# Nanobody mutants against an Erysipelothrix GNAT acetyltransferase

The target is a GNAT family acetyltransferase from Erysipelothrix.

Target sequence: MITIQTTTIEQVLPIRHKAMYPDGPITLAQTEDDLHATHYGLFIDQQCLSVITAVDHDDTIQLRKFATLPSLQNQGYGSMLLSHVLSLYNGRIILNARTSKISYYKRFGFRQTNQTFTRNDIDYCIMEVLR

Starting nanobody, numbered sequentially along the chain: QVQLVESGGGLVQAGGSLRLSCAASGSISRIFMGGWYRQAPGKQRELVATIIYTGYTDYADSVKGRFTISRDNAKNTVYLQMNSLKPEDTAVYYCRHIYLAGGIGDLYWGQGTQVTVSS

Modelled complex:
Amino acid sequence: MITIQTTTIEQVLPIRHKAMYPDGPITLAQTEDDLHATHYGLFIDQQCLSVITAVDHDDTIQLRKFATLPSLQNQGYGSMLLSHVLSLYNGRIILNARTSKISYYKRFGFRQTNQTFTRNDIDYCIMEVLR
Amino acid sequence: QVQLVESGGGLVQAGGSLRLSCAASGSISRIFMGGWYRQAPGKQRELVATIIYTGYTDYADSVKGRFTISRDNAKNTVYLQMNSLKPEDTAVYYCRHIYLAGGIGDLYWGQGTQVTVSS
């Protein structure tokens, strides 16, 4: 049985690390927002497989650090997690999408904004959905 | 509790068309994601097409422009329209439905339907 629920930073960090920063220190997986953010995980048999973090900016929810274990990617787990988390919020929801992931997020109703930036040589577009 | 039944496979000449159907039995809510996969002899199962609850579709490069995935929400059925079929499309085609409600998800696979495209 697959379940999606809030979880702890201790569950989230290893998955972020393996999926997003496998060759770097685990500190790359942390954010300043983690202390006050809400963390979500997708679980099978109590094992966490996919994670996403929601940061509340008053009138906007920012989704960050969306990661699925590498061996389990492209099997719909991340999509289930993202869709469920989107259903929990109303109003404006944003995320910083790598340019290679823009088409993926469009599947869930996100649209590109005109806001772009580059960080650590990676190009991002801010994407948004109104719920 | 949910069973998926594929239909519409068979033997067809190259250039022909087939329409696969994948109907869900049971009292499950609407489909979160529908998908078609295929497996040729001696090969790994590969993704062919998906459709998610928002209506967005995605296709393997090898079938873009020839195959169309769609769904009928009232019938809990997902379809794959396959046009301009090639011998390389010969495989067992499997449907997969994903259901998601209230933070609980379930995945179901069909038993498969054979598609054979003769030259």

Nothing here comes from an assay: all structures and effects on binding are computed predictions.

## 1. T54R+Y56R+L100D

Given T54R+Y56R+L100D, the mutant is expected to fall far short of the parent sequence, here the starting nanobody, in binding the target. In the parent, Thr54 hydrogen-bonds to the backbone of target Arg107, Tyr56 lies against target Lys106 and Arg107, and Leu100 touches target Met80. The mutant cannot be placed reliably. Positive charges near a basic patch and a carboxylate beside methionine are both plausible causes.

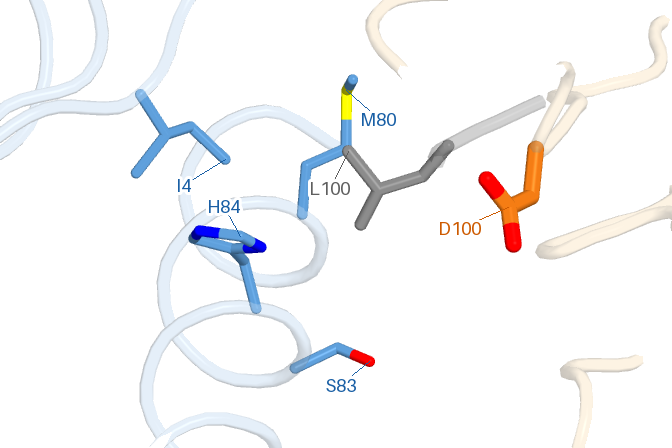
L100D overlaid on the parent pose near target Ile4, Met80, Ser83 and His84, with the old side chain gray, the new one orange and target residues blue. Only one of the repeated predictions is pictured each time, with dashes for its possible hydrogen bonds; the text follows the consensus of the predictions, so the two can differ.

## 2. F32W+D58Y+I98Y

With F32W+D58Y+I98Y, the binder is predicted to bind much less avidly. The parent's Phe32 rests on target Ser79, Met80 and Ser83, its Ile98 also meets Met80, and its Asp58 forms a salt bridge with target Arg107. No dependable pose emerges, perhaps because the larger rings together crowd the helix around Met80.

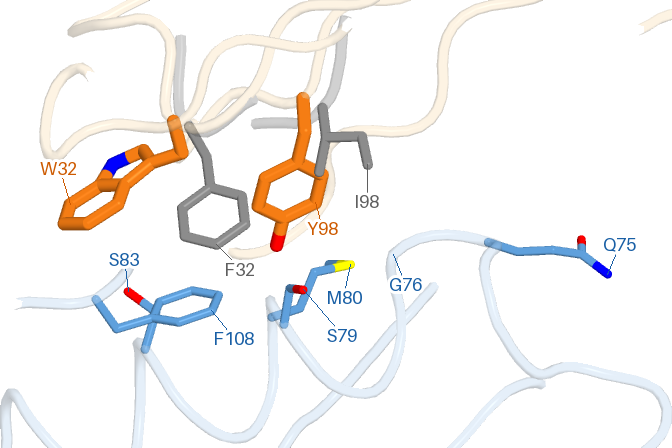
F32W and I98Y overlaid on the parent pose near target Ser79, Met80 and Ser83.

## 3. D58N+L100M+G103S

The D58N+L100M+G103S mutant is modelled as a stronger binder and becomes the parent sequence. Binder Asn58 trades the salt bridge for contact with target Asn74, while Met100 stays on target Met80. Binder Ser103 keeps the backbone hydrogen bond with target Ile4 and loses the one to His84, but now packs against both residues.

Elsewhere, binder Met33 and Tyr37 reach target Gln75, Leu47 meets target Asn74, and Thr54 loses its bond to the target backbone. Broader contact with the target's Asn74–Gln75 loop may explain the gain, though no single mutation can be credited.

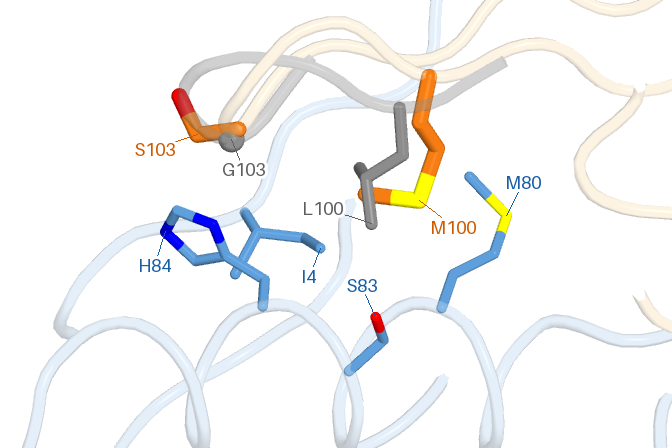
G103S and L100M beside target Ile4, Met80, Ser83 and His84.

## 4. F32Y+N58D+S103G

If F32Y+N58D+S103G is made, the binder is expected to bind far worse. Its placement becomes uncertain. The reversions remove the side chains that meet target Asn74, Ile4 and His84, but the starting nanobody docks without them. Suspicion therefore also falls on binder Tyr32, which adds a polar hydroxyl to the ring beside target Met80.

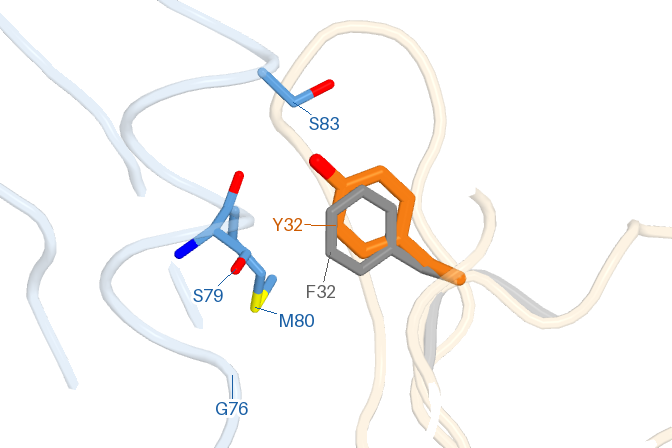
F32Y overlaid on the parent pose near target Gly76, Ser79, Met80 and Ser83.

## 5. Y56L+R96D+S103D

When Y56L+R96D+S103D is introduced, predicted binding declines sharply, leaving no trustworthy pose. The parent's Tyr56 covers target Ser103, Tyr104 and Arg107, and its Arg96 hydrogen-bonds to target Tyr77 and the Gln75 backbone. Leucine lacks the flat ring, and aspartate cannot donate those bonds. Binder Asp103 would also put a charge against hydrophobic target Ile4, so any of the three could contribute.

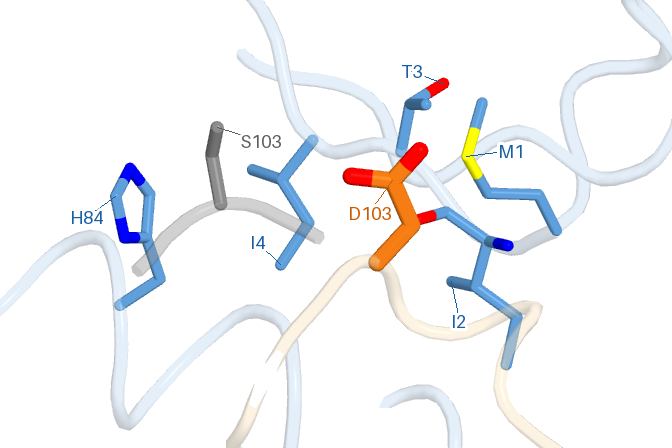
Binder S103D overlaid on the parent pose near target Ile2, Thr3, Ile4 and His84.

## 6. Y53N+R96Q+G105R

Given Y53N+R96Q+G105R, the mutant is expected to trail the parent sequence by a wide margin. It finds no convincing position on the target. Shorter side chains may forfeit the hydrogen bonds from binder Tyr53 to target Ser83 and from Arg96 to target Gln75 and Tyr77. Binder Gly105 pairs backbone to backbone with target Ile2, where arginine may not fit.

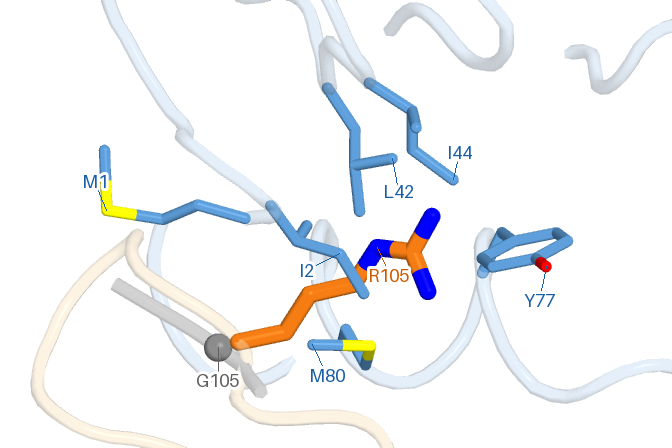
G105R overlaid on the parent pose near target Ile2, Leu42, Tyr77 and Met80.

## 7. Y56F+G105D

With Y56F+G105D, modelling suggests the binder may well bind far less avidly. The pose is again unresolved. Binder Phe56 retains the ring that faces target Tyr104 and Arg107, losing only a hydroxyl. Asp105 seems the likelier problem, since it brings bulk and charge to the close backbone pairing with target Ile2.

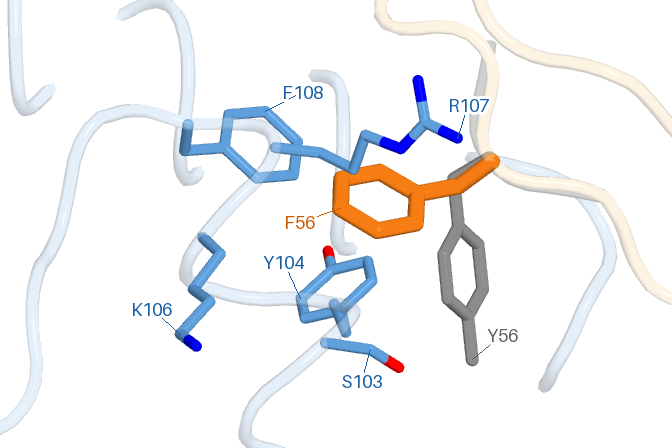
Y56F overlaid on the parent pose near target Ser103, Tyr104 and Arg107.

## 8. M33I+Y56W

The M33I+Y56W mutant is predicted to be a much stronger binder and becomes the parent sequence. Where binder Met33 touches target Gln75 and Gly76, Ile33 touches Gly76 and Met80. Trp56 presents a broader ring to the same target residues as tyrosine: Ser103, Tyr104 and Arg107. Binder Thr50 also gains contact with target Gln75, and Ile98 with target Ile2. Fuller burial of Met80 and an indole against arginine could both help, but their effects are not separated.

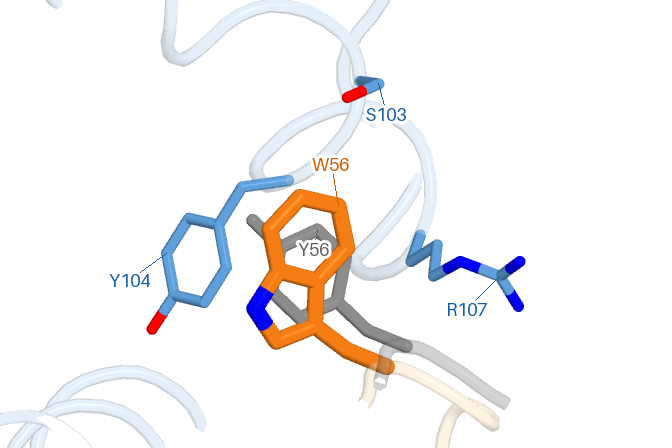
Y56W beside target Ser103, Tyr104 and Arg107.

## 9. S29F+I33L+L107E

If S29F+I33L+L107E is made, the binder is computed to bind worse. Binder position 29 makes no lasting contact either way. Leu33 keeps target Gly76 but loses Met80, and Glu107 gives up leucine's contact with target Ile2. Binder Tyr37 and Thr50 no longer pack against target Gln75, nor Ile98 against Ile2. Isoleucine's branching may suit position 33 better than leucine's.

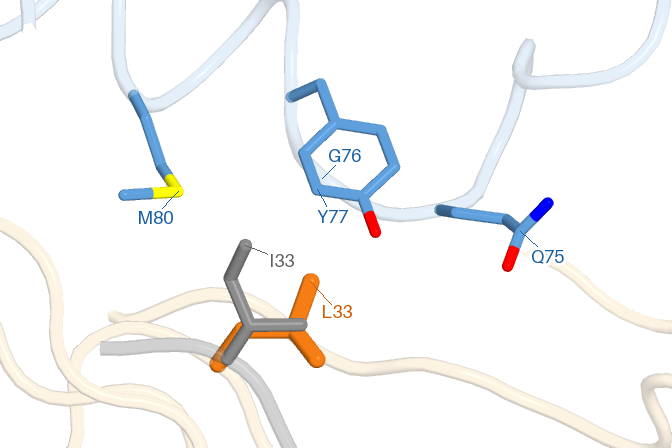
I33L beside target Gln75, Gly76, Tyr77 and Met80.

## 10. T50G+R96N

When T50G+R96N is introduced, predicted binding drops steeply. The parent's Thr50 hydrogen-bonds to the backbone of target Asn74 and leans on Gln75, while its Arg96 bonds to target Gln75 and Tyr77. Neither smaller replacement stays in touch with the target, and binder Leu107 leaves target Ile2. A new bond from binder Asn58 to the Asn74 backbone apparently cannot compensate.

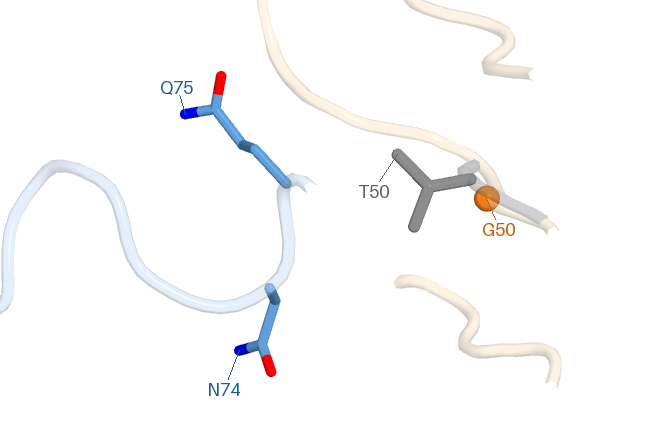
T50G beside target Asn74 and Gln75.

## 11. R30S+A101R+L107E

Given R30S+A101R+L107E, the mutant is expected to surpass the parent sequence in binding, and it takes over as parent. Binder positions 30 and 101 have no persistent target contact before or after. Glu107 only grazes target Ile2 and Tyr77, whereas leucine sits against Ile2. Binder Tyr53 gains target Phe108, and Ile104 loses target Met1. These contacts do not clearly explain the gain, but the result suggests that L107E is not the main liability in mutant 9.

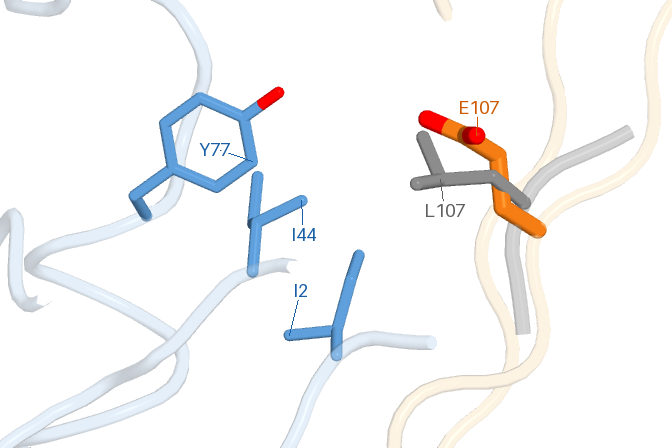
L107E beside target Ile2, Ile44 and Tyr77.

## 12. N58R+I98L+E107D

With N58R+I98L+E107D, the binder is predicted to hold the target much less tightly. Binder Arg58 adds a hydrogen bond to target Asn74 but approaches target Lys101, which may repel it. Leu98 only brushes target Ile2 and Met80, where isoleucine packs, and Asp107 remains marginal. Binder Arg96 also loses its bond to target Gln75. Looser packing and like charges probably outweigh the new bond.

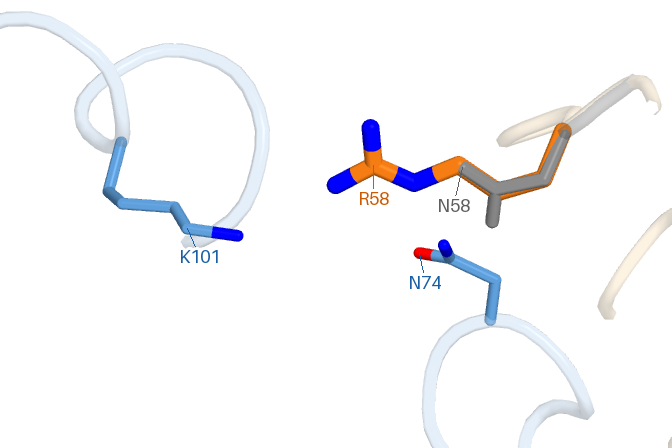
N58R beside target Asn74 and Lys101.

## 13. F32L+W56F

The F32L+W56F mutant is modelled as a far weaker binder than the parent sequence. Binder Leu32 loses phenylalanine's hold on target Ser79, Met80 and Ser83, and Phe56 keeps target Tyr104 and Arg107 but misses target Ser103. The binder's own Ser103 slips off target His84, although Tyr53 gains packing against target Ser83. Both smaller side chains seem to leave helix surface uncovered.

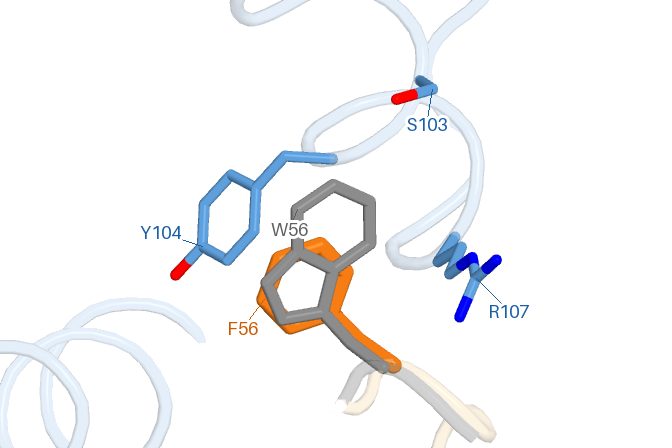
W56F beside target Ser103, Tyr104 and Arg107.

## 14. F32V+R96D+G105Q

If F32V+R96D+G105Q is made, the binder is expected to bind much worse. No credible complex results. The mutations remove the ring over target Met80, reverse the charge of the donor to target Gln75 and Tyr77, and add a side chain at the pairing with target Ile2. Several anchors probably fail together.

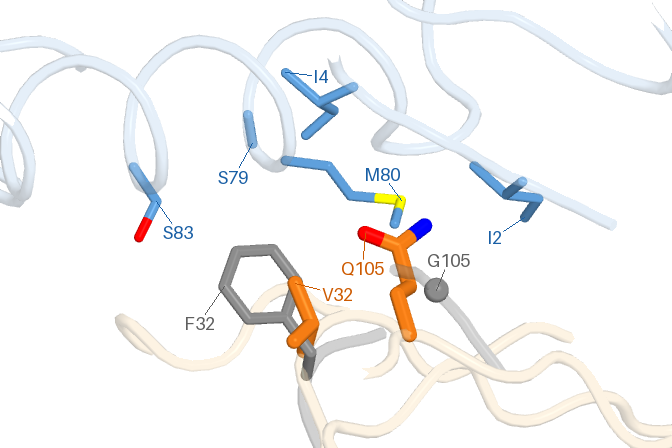
G105Q and F32V overlaid on the parent pose near target Ile2, Ser79, Met80 and Ser83.

## 15. W56A+S103T

When W56A+S103T is introduced, computed binding declines. Binder Ala56 still reaches target Arg107 but not target Ser103 or Tyr104. Binder Thr103 preserves the contacts with target Ile4 but loses His84, as does the backbone of neighbouring Gly102. Binder Leu47 leaves target Asn74, while Tyr53 gains packing on target Ser83. The missing ring and the disturbance around His84 could each be costly.

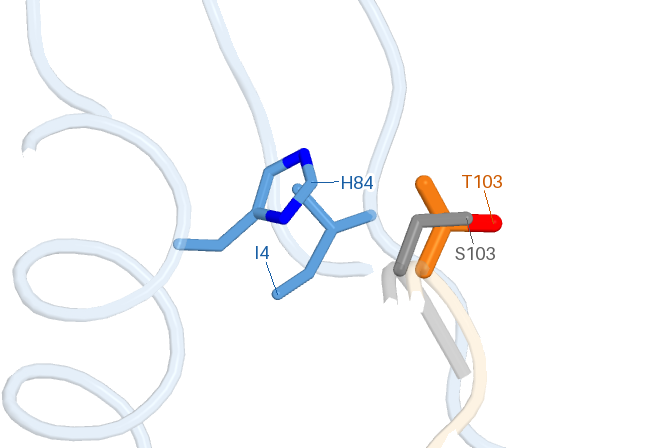
Binder S103T beside target Ile4 and His84.

## 16. F32W+G102S

Given F32W+G102S, the mutant is expected to fall short of the parent sequence in binding. Binder Trp32 still covers target Ser79, Met80 and Ser83, and Ser102 retains the backbone hydrogen bond to target His84. Only the contact between binder Tyr53 and target Phe108 disappears, so the contacts explain little of the decline.

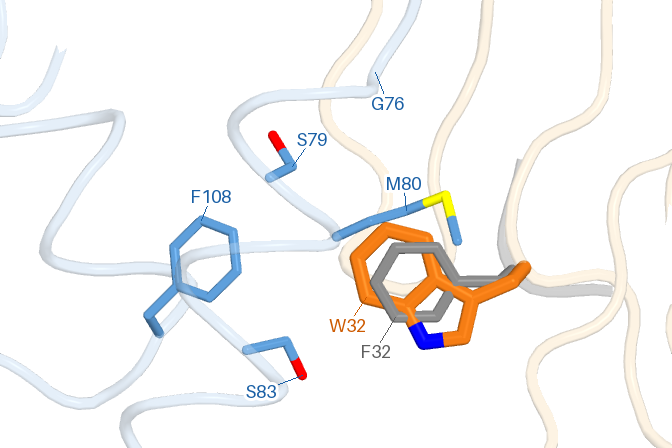
F32W beside target Ser79, Met80, Ser83 and Phe108.

## 17. I104V+E107W

With I104V+E107W, the binder is predicted to bind about as before, and the parent sequence stays. Binder Val104 settles on target Met1 and Trp107 on target Ile2 and Ile44, replacing glancing contacts, while Arg96 loses its bond to target Gln75. The changes may cancel, or extra packing here may matter little.

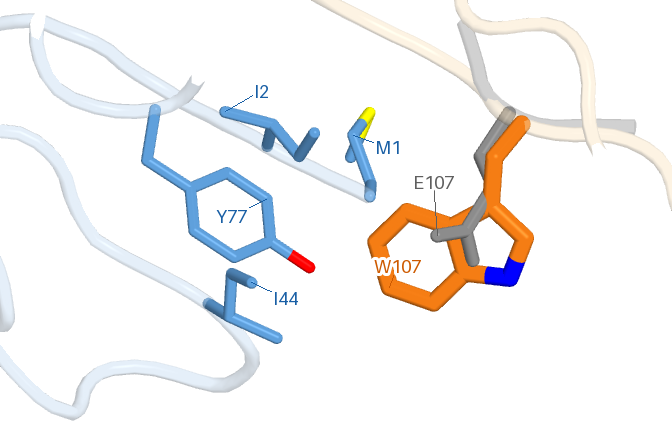
E107W beside target Met1, Ile2, Ile44 and Tyr77.

## 18. T54S+I104L+G105L

The T54S+I104L+G105L mutant is computed to be a much weaker binder, with no settled pose. Ser54 drops a methyl group from a residue that packs against target Arg107 and Phe108, and Leu104 replaces one that only skims target Ile2. Both are conservative, so the likelier cause is binder Leu105 obstructing the backbone pairing with Ile2.

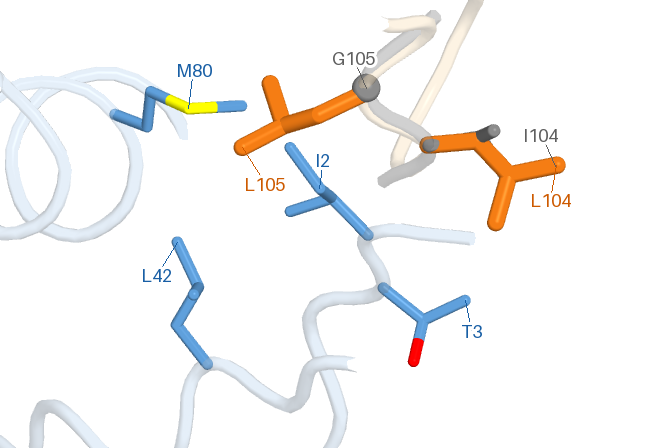
G105L and I104L overlaid on the parent pose near target Ile2, Thr3, Leu42 and Met80.

## What the predictions favor

The best design is mutant 11, which carries R30S+M33I+Y56W+D58N+L100M+A101R+G103S+L107E and is predicted to bind far better than the starting nanobody.

Its sequence: QVQLVESGGGLVQAGGSLRLSCAASGSISSIFIGGWYRQAPGKQRELVATIIYTGWTNYADSVKGRFTISRDNAKNTVYLQMNSLKPEDTAVYYCRHIYMRGSIGDEYWGQGTQVTVSS

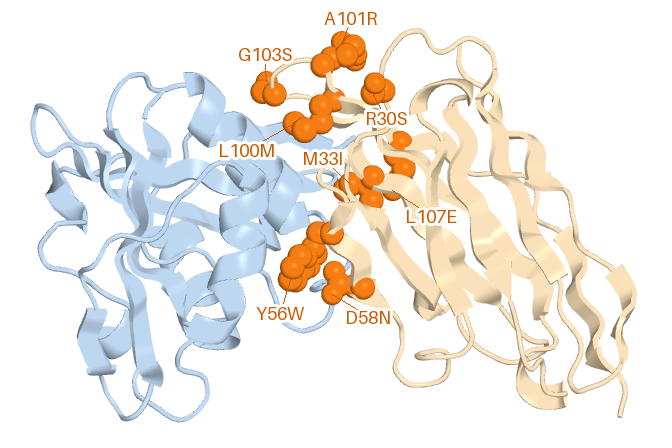
The whole final complex, with the target pale blue, the binder pale orange and side chains that differ from the start as orange spheres.

The predictions favor hydrophobic cover over target Met80, supplied by binder Phe32, Ile33, Ile98 and Met100. Shape appears to matter, since mutants with leucine at 32, 33 or 98 all lose ground. Around target Tyr104, Arg107 and Phe108, they favor a broad aromatic at binder position 56, with tryptophan supported by Ile52, Tyr53 and Thr54.

The target's Asn74–Tyr77 stretch suits hydrogen-bonding partners, namely binder Tyr37, Thr50 and Arg96, with Leu47 and a neutral Asn58 alongside. The binder's CDR3 backbone bonds to target His84, Ile4 and Ile2 through the small residues Gly102, Ser103 and Gly105. Binder positions 104 and 107 look more permissive.

The predictions argue against any side chain at binder position 105, replacing Phe32 or Arg96, and placing positive charge near target Lys101 or Arg107. Every mutant combines several mutations, so these preferences for individual positions remain inferences.